The target was a YlxR domain-containing protein from Cyanobacteriota.

Target sequence: MNERPILRRCVACRQLLDRRQLWRVVRDHRDGVLLDTGMGRSAYLCPTEDCLEEARRRKRLQKALRCQVPDAVITVLQERFSPGTGVSAEAN

Starting nanobody (VHH) sequence: EVQLVESGGGLVQAGGSLRLSCAASGFTVSIYVMGWYRQAPGKQRVVVASINLRGSTKYPDSVKGRFTISRDNAKNTVYLQMNSLKPEDTAVYYCAKLQAVVPPSYHWGQGTQVTVSS

Predicted starting complex, target first:
């Protein structure tokens, strides 16, 4: 698809990147803090360990979203790098 | 909008092979954990392959050595190569984008039927 990129800034490294190459964390007006879905204020993060650790250490997601971010959200992002842990044998 | 569209299912004789495709749109497959799941009639949907963003793959023992997950980042597509198929592999096969792990949260495709005759 020959679309012009929509650029967003990573909350950790501050680089301006195509939003499709970034993880999106959303303060949803109804459902709290969600990953990759929802309607509301959004924060974008490079899918790298360095950026995730910077964001965790410096509370970059919390600052960008202007709310607390549950530890479970950070844990899910960390587990995206882990081989095999967190992949459920059942999905129903 | 996230969409996953599976294709490649069908009827095959035992011992045969099939290659399933999952065309993704609205996100980049290479930066998420992607998987293939299957659901046989009357059973729970279970994982048969996963690939993480580093390219590390995992398989349950029931399919290890016979199934291979891969991806083509240029086509934003995930594949499942299924070899040495058995009647017990008969199921609807789903492509999945893993959003959360605890509790598990997935985005699912519509599924594609695989039927392995004896």
């Amino acid at each position: 698809m020959n679309e012009r990129p929509i650029l967003r800034r990573c909350v950790a490294c501050r680089q301006l990147l195509d939003r499709r190459q970034l993880w999106r964390v959303v303060r949803d007006h109804r459902d709290g803090v969600l990953l990759d879905t929802g309607m509301g204020r959004s924060a974008y993060l490079c899918p790298t360990e360095d950026c995730l650790e910077e964001a965790r250490r410096r509370k970059r997601l919390q600052k960008a979203l202007r709310c607390q971010v549950p530890d479970a959200v950070i844990t899910v992002l960390q587990e995206r790098f882990s081989p095999g842990t967190g992949v459920s044998a059942e999905a129903n | 909008e996230v969409q996953l569209v599976e294709s490649g299912g069908g009827l095959v004789q035992a011992g045969g092979s099939l290659r399933l495709s999952c065309a993704a749109s609205g996100f980049t497959v290479s930066i998420y954990v992607m998987g293939w799941y299957r659901q046989a009639p009357g059973k729970q949907r279970v994982v048969v392959a996963s690939i993480n963003l580093r390219g590390s793959t995992k398989y349950p023992d029931s399919v290890k050595g016979r199934f291979t997950i891969s991806r083509d980042n240029a086509k934003n597509t995930v594949y499942l190569q299924m070899n040495s198929l058995k009647p017990e592999d008969t199921a609807v096969y789903y492509c999945a984008k893993l959003q959360a792990v605890v509790p598990p949260s997935y985005h699912w495709g519509q599924g594609t039927q695989v039927t392995v005759s004896s």

All structures and outcomes described here were predicted by computer, and none was checked by experiment.

## Candidate 1: Leu53→Arg

Leu53, in the binder's CDR2 loop, rested against the target's Trp23, Arg80 and Phe81. With arginine there, predicted binding was weaker than for the starting design, which remained the running best. No reliable pose emerged, but a positive charge probably suited neither the aromatic rings nor nearby Arg80.

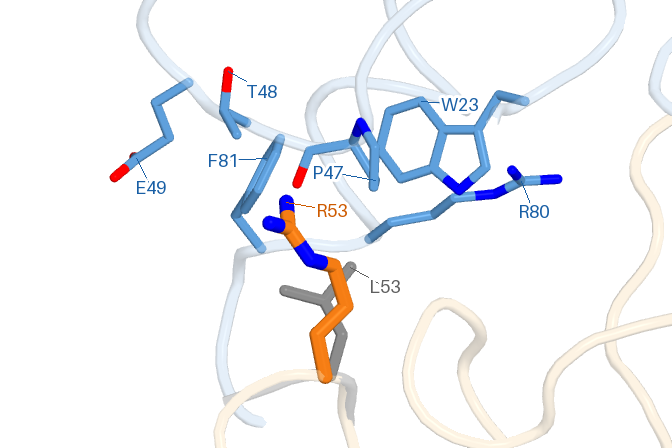
Leu53→Arg laid onto the earlier pose, with the old side chain gray, the new one orange, and target residues including Trp23, Arg80 and Phe81 blue. Only one of the repeated predictions is pictured each time, with dashes for its possible hydrogen bonds; a bond that most other predictions lack is treated as absent in the text.

## Candidate 2: Ile31→Leu, Ser56→Tyr, Lys58→His

Ile31 in CDR1 nestled among the target's Gln21, Leu22, Trp23 and Pro47, its backbone hydrogen-bonding to Trp23. In CDR2, Ser56 grazed target Pro83 and Lys58 grazed Gly84. This candidate came out behind in the prediction. Its placement was uncertain, and no single mutation could be blamed.

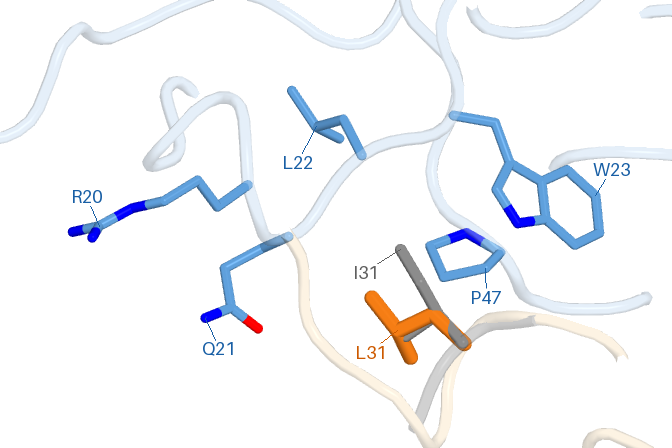
Ile31→Leu beside target Gln21, Leu22, Trp23 and Pro47.

## Candidate 3: Thr28→Ile

Thr28 in CDR1 hydrogen-bonded to the backbone of target Arg20. Isoleucine left predicted binding essentially unchanged and was not kept. It leaned on target Gln21 instead, so the new packing may have offset the lost bond.

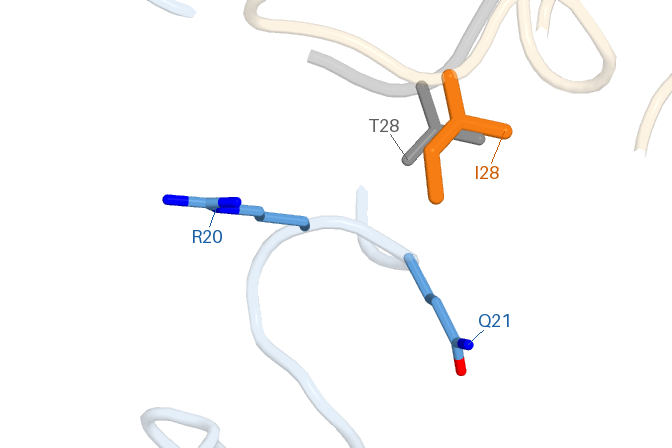
Thr28→Ile near target Arg20 and Gln21.

## Candidate 4: Ser50→Val, Arg54→Phe, Ala100→Phe

In CDR2, Ser50 brushed target Val87 and Arg54 formed a salt bridge with Glu49, while Ala100 in CDR3 touched target Val76. The triple mutant was predicted to bind worse and could not be placed reliably. Losing the salt bridge was one plausible cost, though the mutations were not tested separately.

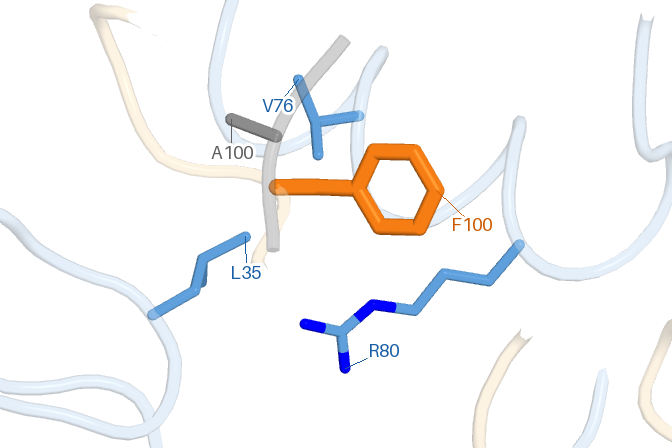
Ala100→Phe with target Leu35, Val76 and Arg80.

## Candidate 5: Asn52→Ser

Asn52 in CDR2 made only glancing contact with the target stretch from Arg80 to Pro83. Serine improved predicted binding, and this candidate became the running best. Ser52 settled against target Ser82 and Pro83, and the binder's Ser50 gained a hydrogen bond to the Pro83 backbone. The shorter side chain likely let this target loop lie closer.

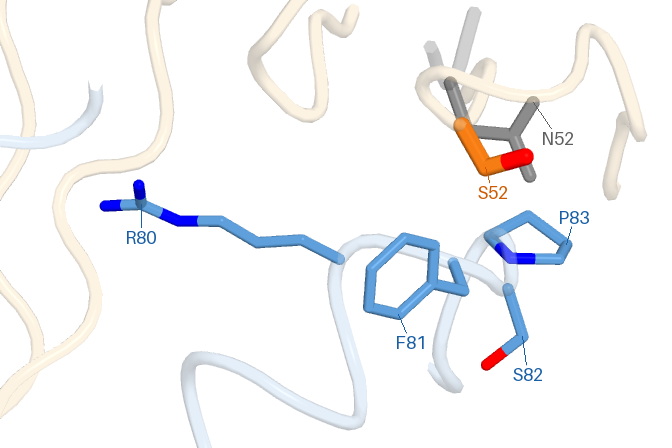
Asn52→Ser along target Arg80, Phe81, Ser82 and Pro83.

## Candidate 6: Ile31→Phe, Val33→Trp, Ser50→Ile

Ile31 occupied the patch around target Trp23, its CDR1 neighbor Val33 lay against target Arg80, and Ser50 held its new bond to Pro83. Enlarging all three sharply reduced predicted binding relative to the running best. With no dependable pose, crowding and the loss of serine's hydroxyl remained only possible explanations.

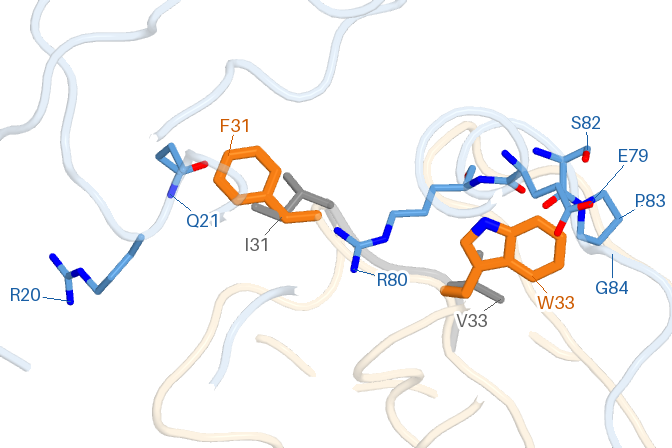
Ile31→Phe and Val33→Trp laid onto the earlier pose, near target Gln21, Arg80 and Pro83.

## Candidate 7: Tyr32→His

Tyr32 in CDR1 pressed against the target's Trp23, Asp36 and Arg80 and hydrogen-bonded to Asp36. The histidine version was far inferior by the score. Its contacts were unresolved, but the smaller ring probably could not match tyrosine's reach toward Asp36.

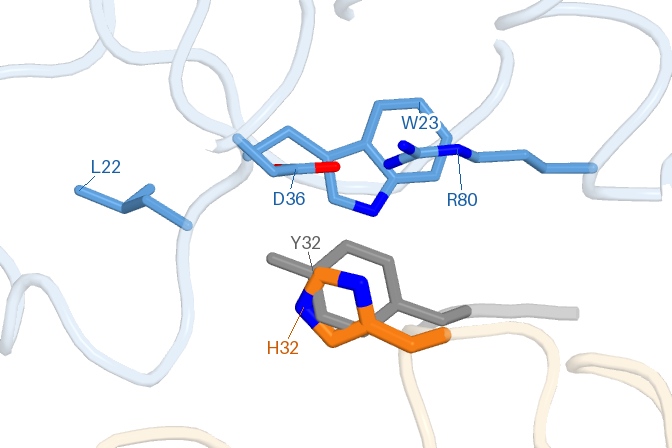
Tyr32→His among target Trp23, Asp36 and Arg80.

## Candidate 8: Tyr32→Lys

Lysine replaced the same tyrosine, the binder's link to target Asp36. Predicted binding was much weaker, with no convincing pose. Although lysine could in principle pair with aspartate, both substitutions suggested that this site favored a large ring tipped with a hydroxyl.

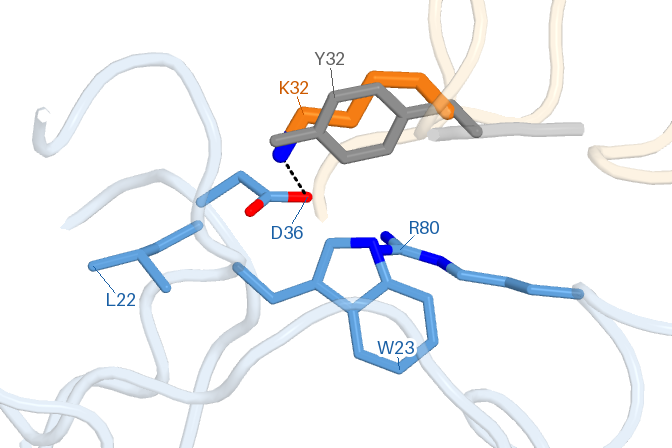
Tyr32→Lys among target Trp23, Asp36 and Arg80.

## Candidate 9: Ser50→Tyr

The binder's Ser50 hydrogen-bonded to the backbone of target Pro83. With tyrosine, the design came out behind in the prediction and had no clear placement. Tyrosine also carries a hydroxyl, but presumably held it too far out to make the same bond.

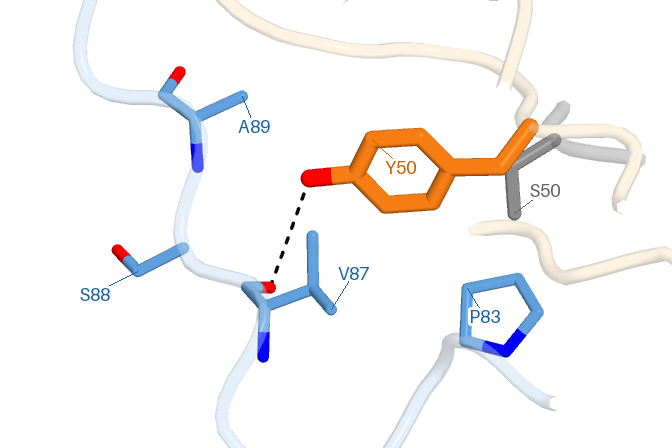
Ser50→Tyr near target Pro83, Val87 and Ser88.

## Candidate 10: Val33→Tyr

This mutation put an aromatic ring where the binder's compact Val33 met target Arg80. Predicted binding was greatly reduced. The complex could not be modelled confidently, though a lack of room would fit both this result and the earlier candidate containing Val33→Trp.

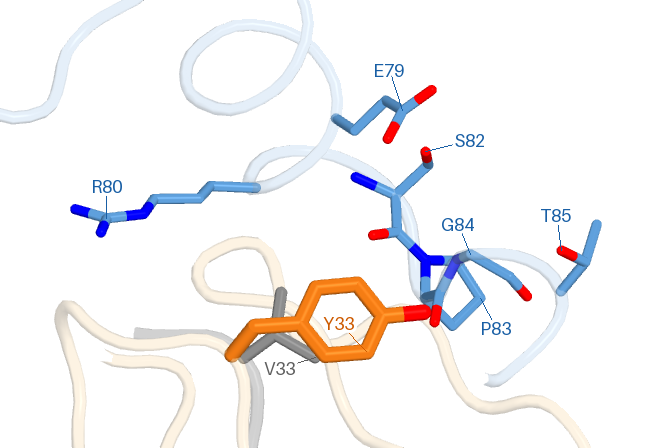
Val33→Tyr laid onto the earlier pose, near target Glu79, Arg80 and Ser82.

## Candidate 11: Thr28→Ser

Serine removed a methyl group from the binder's Thr28, the hydrogen-bond partner of target Arg20. The candidate was predicted to bind worse, and its pose was uncertain. Since isoleucine had been tolerated, a branched side chain may have mattered more here than the hydroxyl.

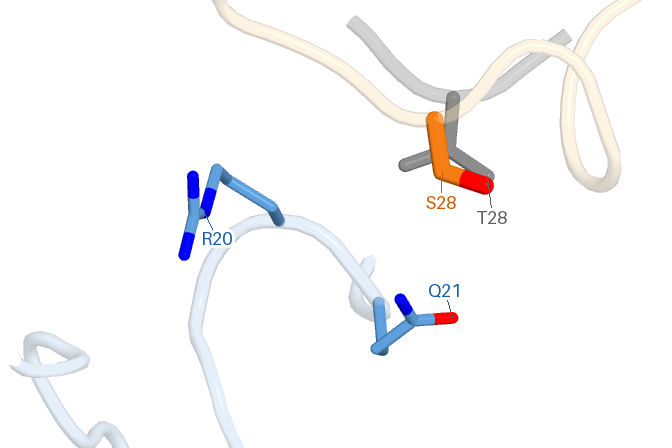
Thr28→Ser near target Arg20 and Gln21.

## Candidate 12: Leu98→Met

Leu98 in CDR3 sat against target Val87. Methionine proved inferior by the score. No trustworthy structure was available to explain why one hydrophobic side chain served less well than the other.

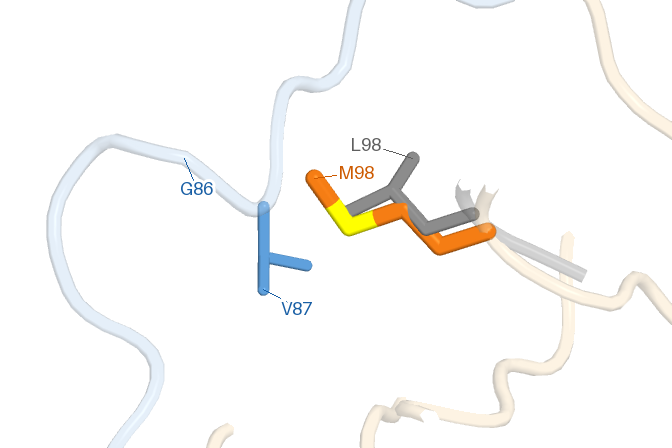
Leu98→Met beside target Gly86 and Val87.

## Candidate 13: Thr28→Asp, Tyr32→Ala, Leu53→Trp

The binder's Thr28 and Tyr32 hydrogen-bonded to target Arg20 and Asp36, respectively, while Leu53 contacted target Trp23, Arg80 and Phe81. Changing all three made predicted binding far weaker and left the pose unresolved. Removing the tyrosine was a likely contributor, given the single mutations there, but its share was unknown.

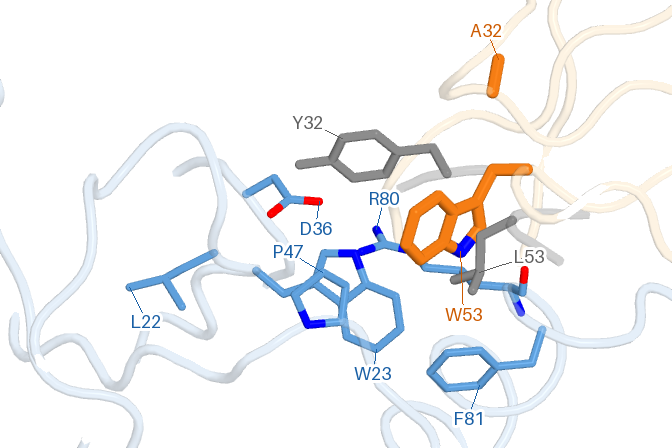
Leu53→Trp and Tyr32→Ala with target Trp23, Asp36, Arg80 and Phe81.

## Candidate 14: Ile31→Ala, Val33→Asp, Ser56→Met

Ile31 filled the patch by target Trp23, Val33 touched target Arg80, and Ser56 skimmed target Phe81 and Pro83. This combination came out far behind in the prediction, without a reliable pose. Lost hydrophobic packing may have outweighed any attraction between the new aspartate and Arg80.

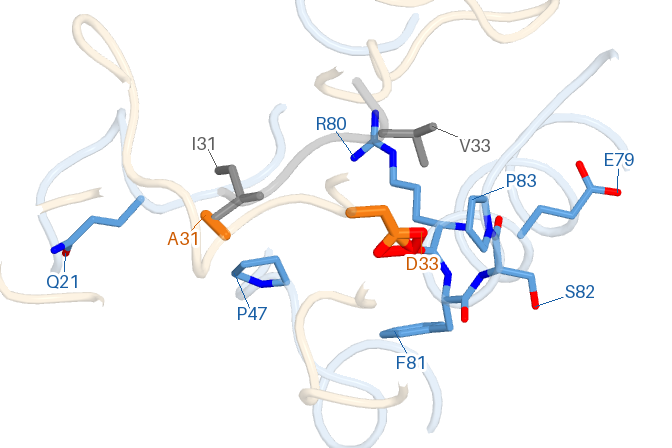
Ile31→Ala and Val33→Asp with target Gln21, Pro47 and Arg80.

## Candidate 15: Leu53→Val, Leu98→Arg, Pro104→Glu

Leu53 lay against target Trp23, Arg80 and Phe81. In CDR3, Leu98 touched target Val87, while Pro104 had no consistent partner. Predicted binding was much stronger, and all three mutations joined Asn52→Ser in the running best.

Val53 gave up Trp23 but stayed against Arg80 and Phe81, adding a backbone-to-backbone hydrogen bond with Arg80. Arg98 hydrogen-bonded to the backbone of target Ser82 and Thr85, and both it and Glu104 contacted target Gly86. The smaller valine may have let the backbones meet, while arginine's long, donor-rich side chain probably suited the loop's carbonyls. No mutation could be credited alone.

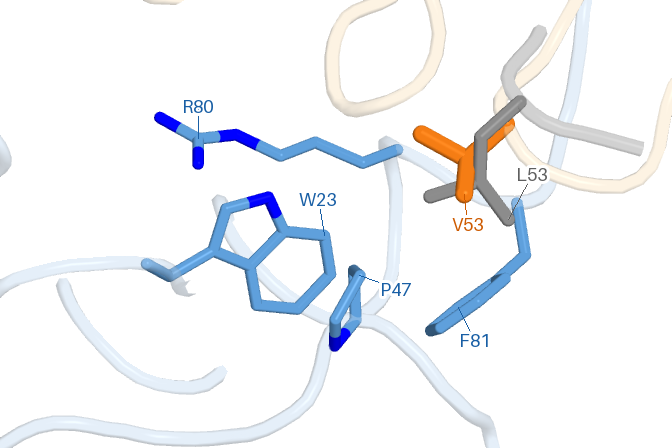
Leu53→Val with target Trp23, Pro47, Arg80 and Phe81.

## Candidate 16: Ala100→Gly

In the running best, CDR3's Ala100 no longer made steady contact with the target. Glycine reduced predicted binding. It only grazed target Val76, while the binder's Ser50 lost its bond to target Pro83 and Ser52 lost its packing against Ser82. Added flexibility in CDR3 may have unsettled these contacts indirectly.

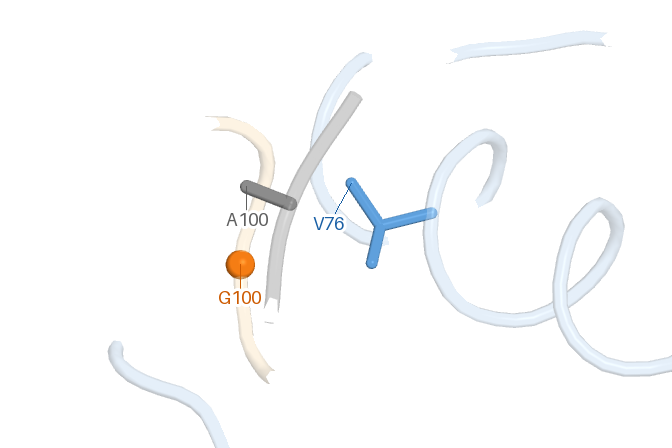
Ala100→Gly near target Val76.

## Candidate 17: Tyr106→Thr

Tyr106 in CDR3 lightly touched target Gly86 and Val87. Predicted binding was about the same with threonine, so the running best stood. Thr106 found no regular partner, although the binder's Val101 picked up contact with target Leu35. The tyrosine had apparently contributed little.

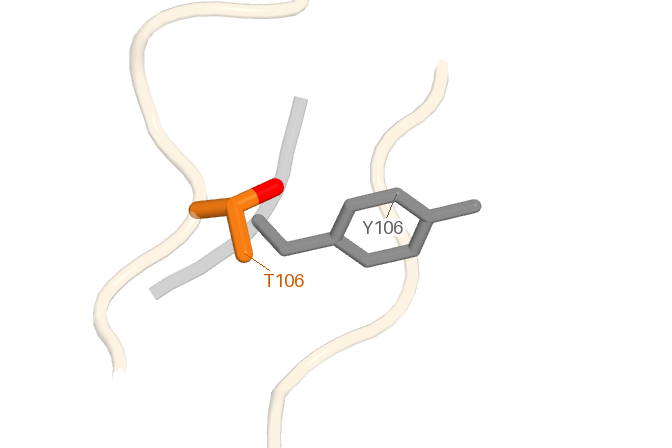
Tyr106→Thr, with the old binder laid onto the new pose and no target residue close enough to draw.

## What the predictions favored

Candidate 15 was the best overall, carrying Asn52→Ser, Leu53→Val, Leu98→Arg and Pro104→Glu. It was predicted to bind far better than the starting design, with a confidently modelled interface.

Final sequence: EVQLVESGGGLVQAGGSLRLSCAASGFTVSIYVMGWYRQAPGKQRVVVASISVRGSTKYPDSVKGRFTISRDNAKNTVYLQMNSLKPEDTAVYYCAKRQAVVPESYHWGQGTQVTVSS

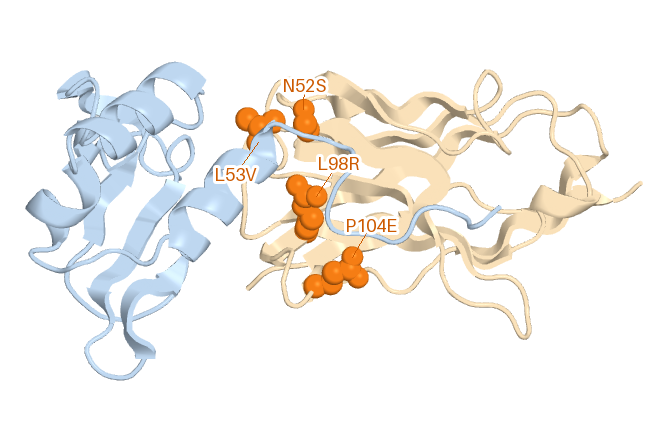
The final complex, with the target pale blue, the binder pale orange and the mutated side chains as orange spheres.

In CDR1, the predictions favored a branched residue at position 28, Ile31 in the patch around target Trp23, Tyr32 bonded to target Asp36, and compact Val33 against target Arg80.

Along the target stretch from Arg80 to Gly86, they favored hydrogen bonds to the backbone. These came from the binder's small Ser50, Ser52 and Val53 and its long Arg98, with Glu104 packed alongside. Salt bridges joined binder Arg54 to target Glu49 and framework Arg38 to target Glu90.

The clearest changes to avoid were replacing the binder's Tyr32, putting a bulky ring at 33 or 50, and introducing arginine at 53 or glycine at 100. Overall, the predictions favored a binder that kept its CDR1 packing and lay close against the target's backbone.